Side-chain swaps in a minibinder against a DUF4332 protein

The target is a DUF4332 domain-containing protein.

Target sequence: MTYPLSQIDGLGPLAAAKLKAQGIRTTETLLERAGTYKGRKELATTTGLCEKQILVWANIADCMRIKGMGRARAELIRAAGVATVREFALRNPTRLAQAMAEANAKRKLVRVLPSEKSVGQLIERAKKLPLKISY

Starting minibinder: NKELRRVRREMRRVEREMDELFEDFERQEDEILASGEASIEEYVAFVRAFPAEYSELQDELDELEELEVALQ

Folding the sequences together gives this model.
Amino acid sequence: MTYPLSQIDGLGPLAAAKLKAQGIRTTETLLERAGTYKGRKELATTTGLCEKQILVWANIADCMRIKGMGRARAELIRAAGVATVREFALRNPTRLAQAMAEANAKRKLVRVLPSEKSVGQLIERAKKLPLKISY
Amino acid sequence: NKELRRVRREMRRVEREMDELFEDFERQEDEILASGEASIEEYVAFVRAFPAEYSELQDELDELEELEVALQ
Repeated sequence: MTYPLSQIDGLGPLAAAKLKAQGIRTTETLLERAGTYKGRKELATTTGLCEKQILVWANIADCMRIKGMGRARAELIRAAGVATVREFALRNPTRLAQAMAEANAKRKLVRVLPSEKSVGQLIERAKKLPLKISY
Repeated sequence: NKELRRVRREMRRVEREMDELFEDFERQEDEILASGEASIEEYVAFVRAFPAEYSELQDELDELEELEVALQ
């Protein structure tokens, strides 16, 4: 599913405006343009945005490709210590669901906490995604 | 399963509404940019005003997805 840039945690309106000036309006396009090292370096040069920050936003956009993930759940898994789709795909569903519940108790990031079964399904979907980020 | 099909139909409805809100936002953004009259501050304010309704629909979709999981 494709999302507006405003749905990426930490990507503010000024950063969004700079990316849009480069033709990037969505999570899908951001991932396409910022998925490679060369692409991130080029974007950093043309936008003045930090290359490492662009990589963080690209990884968030990458996670949001997972059906059922969305903005709030992507923020929640990051709060639970998962930075990338590859890391997410390797997590144990039971342990991750616990970490997510703990993070949500502290920060109230989602209204509807995903069940352990839902976390397991999201992990299986993540394993099937074609790789889009290279370093 | 009748209940599962109902839930999936409702999920598709919510997804279409989210797509419509995003398309409307993009159309308004294009109008602002085409006018050339908006200041940087006005543009930033427009981007920040993206409808809270989008977030409410996402929450509704999350609720439906948990219900779908429970019915499988």

All structures here are computed, and whether a swap strengthens, weakens or maintains binding is a prediction, not a measurement.

Q: What happens with F25E in the binder's first helix, plus V44F and E66F in its second?

A: The variant underperforms the starting design, our first reference, in silico. It cannot be placed reliably, so only the old contacts are known. F25 grazed the target's K20, V44 rested on P13, and E66 paired with R73 and hydrogen-bonded to S115 and S118. Phenylalanine cannot supply those polar bonds, one possible cause.

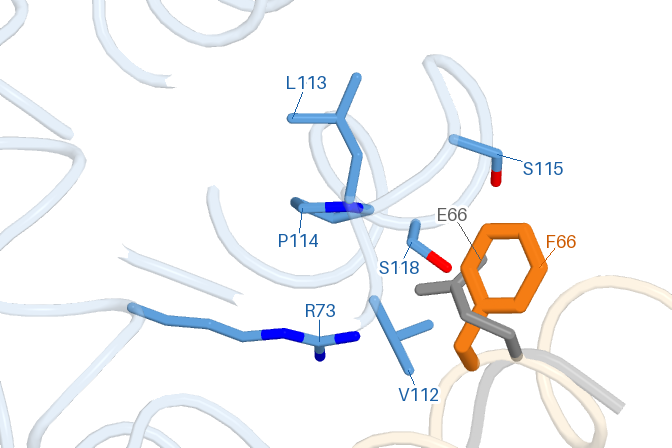
E66F laid onto the earlier pose near target R73, S115 and S118, with the old side chain gray, the new orange and target residues blue. The close-ups each come from a single predicted structure, whose polar contacts are dashed; the text follows the consensus of the predictions, so the two can differ.

Q: How do Y54L, E56D and E63L, all in helix 2, fare?

A: They tie in silico, so the reference stays. Leucine 54 loses tyrosine's contact with the target's P4 and only brushes Q7. D56 keeps the salt bridge to target R111, while L63 gives up its own but still touches V112. New contacts from binder F22 and F25 may compensate.

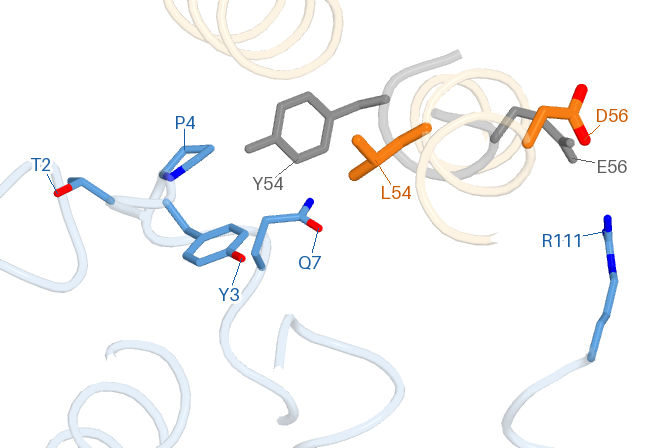
Y54L and E56D with target P4, Q7 and R111.

Q: What about E26S, in helix 1?

A: Predicted binding holds level, and the swap is not kept. The glutamate only skimmed the target's R25 and T26, and serine still skims R25, so there was probably little to lose.

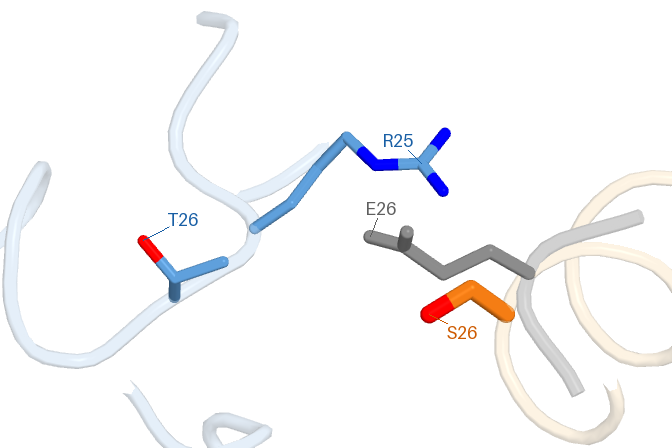
E26S beside target R25 and T26.

Q: What comes of E23R and E29S in helix 1, with D59A in helix 2?

A: This set underperforms in silico. Position 23 has no lasting contact either way. E29's salt bridges to the target's K20 and R25 shrink to a hydrogen bond with K20, and alanine loses D59's bridge to R111. Removing acids that face basic residues is a plausible cost.

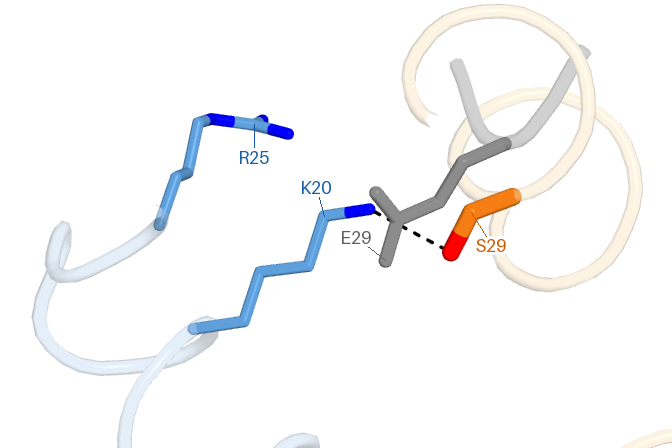
E29S with target K20 and R25.

Q: And E15F and E29Y in helix 1, with V69I near the end of helix 2?

A: In silico, the variant underperforms badly. Its placement is too uncertain to reveal contacts. Previously, E15 grazed the target's M1, E29 bridged K20 and R25, and V69 lay against K117, S118 and Q121. Tyrosine lacks the charge for those bridges, but no swap can be singled out.

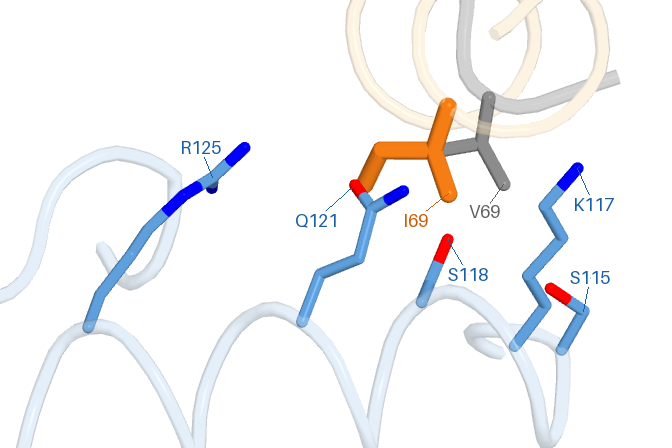
V69I laid onto the earlier pose near target K117, S118 and Q121.

Q: What do F25Q in helix 1, D62W in helix 2 and Q72L at the tail do?

A: Together they underperform in silico. Tryptophan spreads over the target's A72, R73, V110 and V112 and hydrogen-bonds to the G68 backbone, but forfeits D62's salt bridge to R73. Leucine drops the hydrogen bonds to target K117 and Q121, and position 25 loses its faint touch on K20. The added surface apparently cannot repay the polar losses.

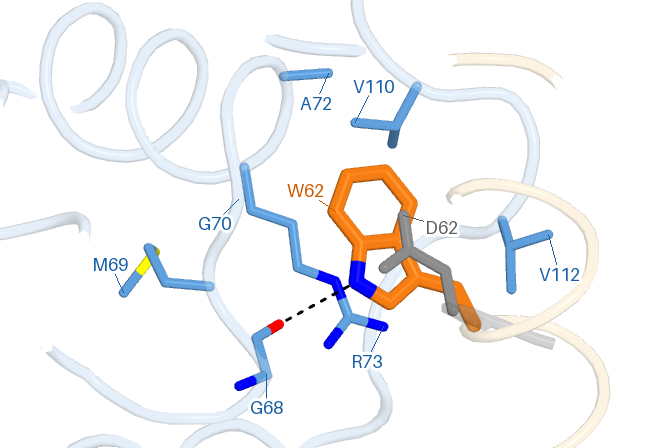
D62W among target G68, A72, R73, V110 and V112.

Q: How about E15M in helix 1, with P51K and D59E in helix 2?

A: The variant outperforms by a wide margin in silico and becomes the reference, carrying all three swaps forward. M15 loses a faint contact with the target's M1. K51 reaches target S6, where proline made no steady contact, and E59 keeps the bridge to R111. Nearby, binder S55 gains hydrogen bonds to target Q7 and R71, and binder Q58 meets G70. Removing a mid-helix proline may let the helix seat better, though the credit cannot be divided.

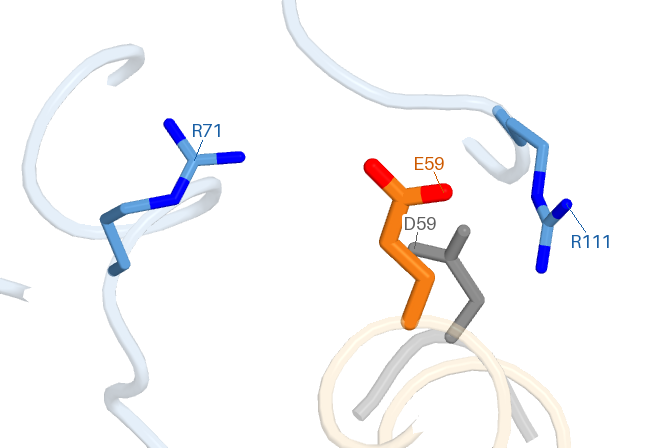
D59E with target R71 and R111.

Q: What follows from V44A, S55Q and V69I, along helix 2?

A: The result is heavy underperformance in silico. Alanine no longer reaches the target's P13, and binder V47 loses it too. Glutamine 55 keeps the hydrogen bond to target R71 but not Q7. Isoleucine retains target K117 and adds S118 and Q121, seemingly too little to offset those losses.

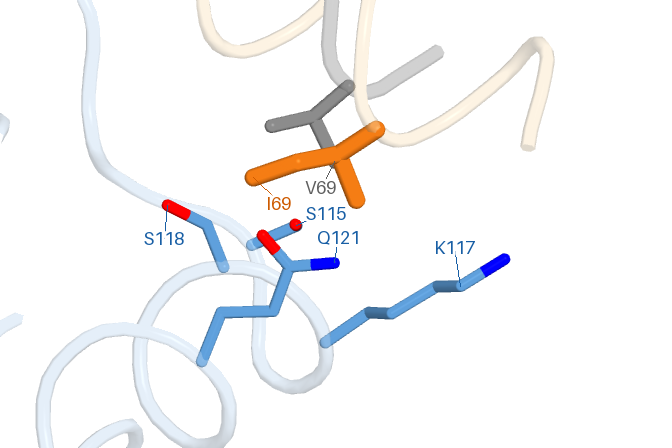
V69I near target K117, S118 and Q121.

Q: What does S55Y do alone?

A: It underperforms sharply in silico. The ring leans on the target's Q7 and R71 without serine's hydrogen bonds, while binder K51 and Q58 lose their contacts. This stretch of helix 2 probably sits too close to the target for a bulky group.

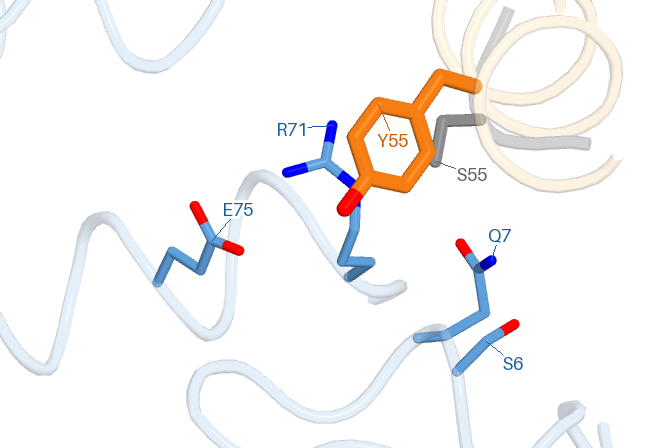
S55Y with target Q7 and R71.

Q: What about K51V, D62E and E65M, also in helix 2?

A: The trio greatly underperforms in silico. With no trustworthy placement, the cause is unclear. K51 touched the target's S6, D62 lay against R73, and E65 bridged R73 and R125. Methionine cannot form salt bridges, and valine is shorter than lysine and less suited to helices.

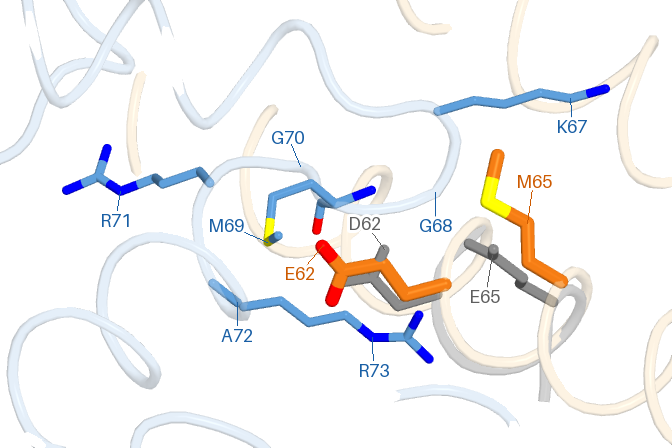
E65M and D62E near target G68 and R73.

Q: How does S55Q fare by itself?

A: It, too, underperforms severely in silico. Glutamine makes neither of serine's hydrogen bonds here and merely grazes the target's R71, while binder Q58 loses target G70. As with tyrosine, the likely trouble is size, so being polar is not enough.

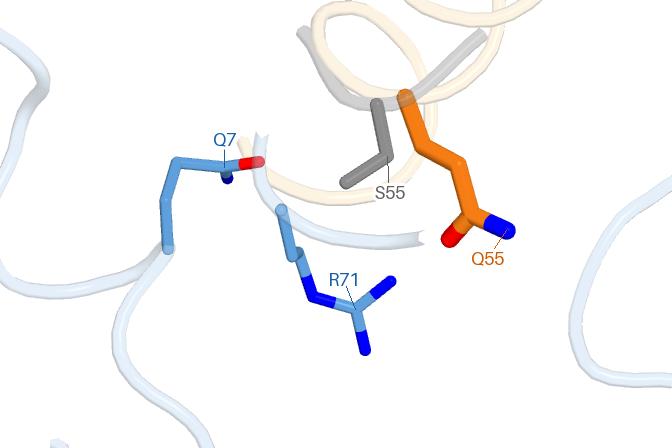
S55Q with target Q7 and R71.

Q: What happens with Q58S, E59A and D62W, in the middle of helix 2?

A: In silico, they underperform by a long way. No dependable model of the complex emerges. The original residues contacted the target's G70, R111 and R73, respectively. Removing acids beside those arginines may be responsible, echoing the earlier variants at 59 and 62.

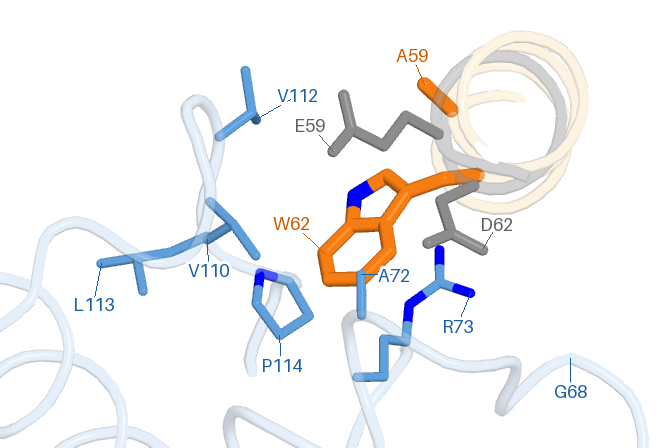
D62W and E59A near target A72, R73 and V112.

Q: And the helix 2 charge reversal E63R?

A: It underperforms in silico. The salt bridge to the target's R111 disappears and contact with V112 fades. Since the variant containing neutral L63 held level without that bridge, placing a positive charge near R111 may be the greater problem.

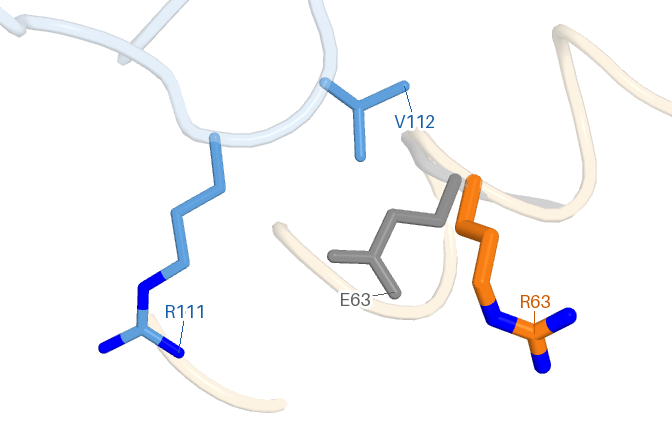
E63R with target R111 and V112.

Q: What does F22W do in helix 1?

A: This swap outperforms in silico and joins the reference. Tryptophan keeps phenylalanine's contacts with the target's P4 and T26 and extends to T2 and Y3. The larger ring probably covers this uncharged loop surface more fully.

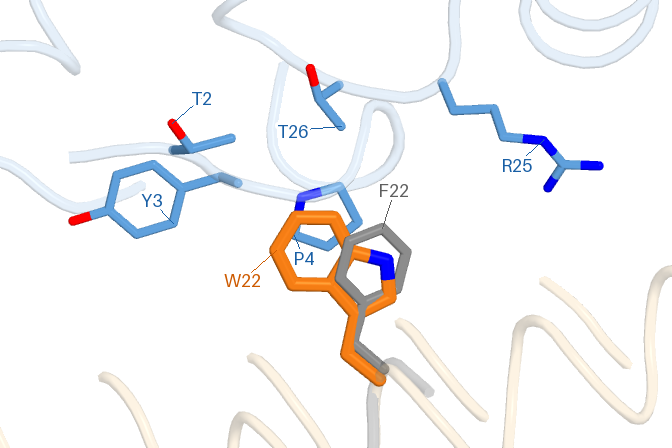
F22W with target T2, Y3, P4 and T26.

Q: What about A70N, at the end of helix 2?

A: Predicted binding is about unchanged, and alanine stays. Neither side chain holds a contact with the target, which likely explains the indifference.

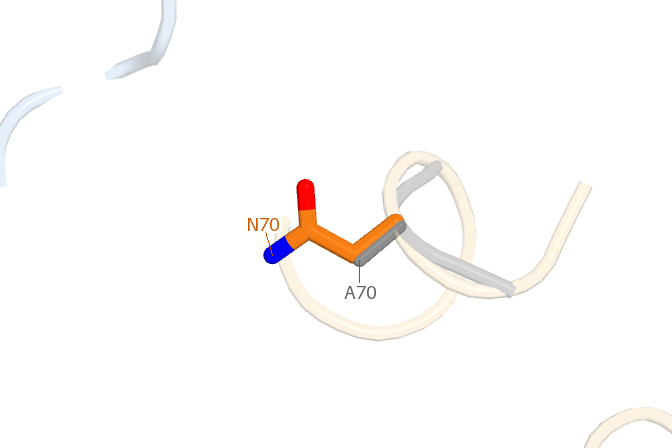
A70N, with no target residue close enough to draw.

Q: How do Y43W, R48K and F50M, in helix 2, compare?

A: They underperform substantially in silico. Tryptophan extends tyrosine's contact with the target's P13 to L14 and A17. However, K48 loses a light touch on P13, M50 gives up phenylalanine's contact with P4, and binder E29 loses its bridge to R25. Those losses may outweigh the gain.

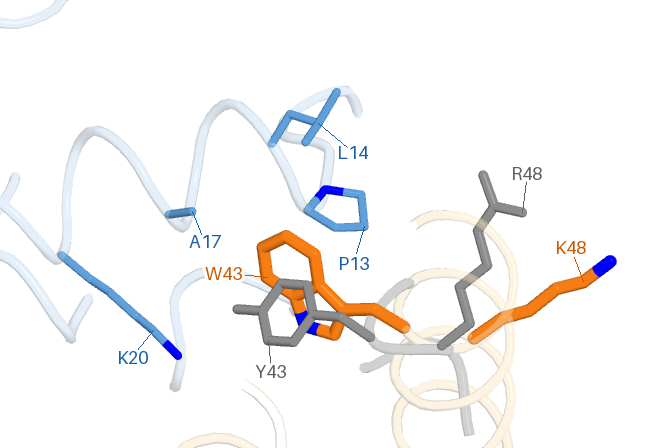
Y43W and R48K near target P13, L14 and A17.

The best design overall carries E15M, F22W, P51K and D59E. It far outperforms the start in silico, and its interface is predicted with confidence.

Final sequence: NKELRRVRREMRRVMREMDELWEDFERQEDEILASGEASIEEYVAFVRAFKAEYSELQEELDELEELEVALQ

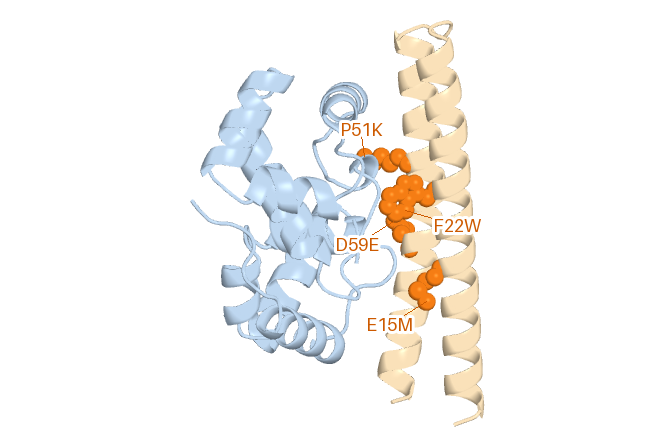
The final complex, with the target pale blue, the binder pale orange and side chains that differ from the start as orange spheres.

So what does this target want? The predictions favor acids facing its basic residues: binder E29 and D30 near K20 and R25, binder E56, E59 and E63 near R111, and binder D62, E65 and E66 near R73. They also favor hydrophobic cover for its prolines, with binder W22, F50 and Y54 over P4 and binder Y43, V44 and V47 over P13. Between those patches, they favor a proline-free helix, with K51 reaching target S6 and a small serine at 55 bonding to target Q7 and R71.

Single swaps give the firmest guidance: choose tryptophan at 22, and avoid larger residues at 55 and arginine at 63. Combined swaps suggest, less certainly, that stripping away acids or trading polar bonds for bulk weakens predicted binding.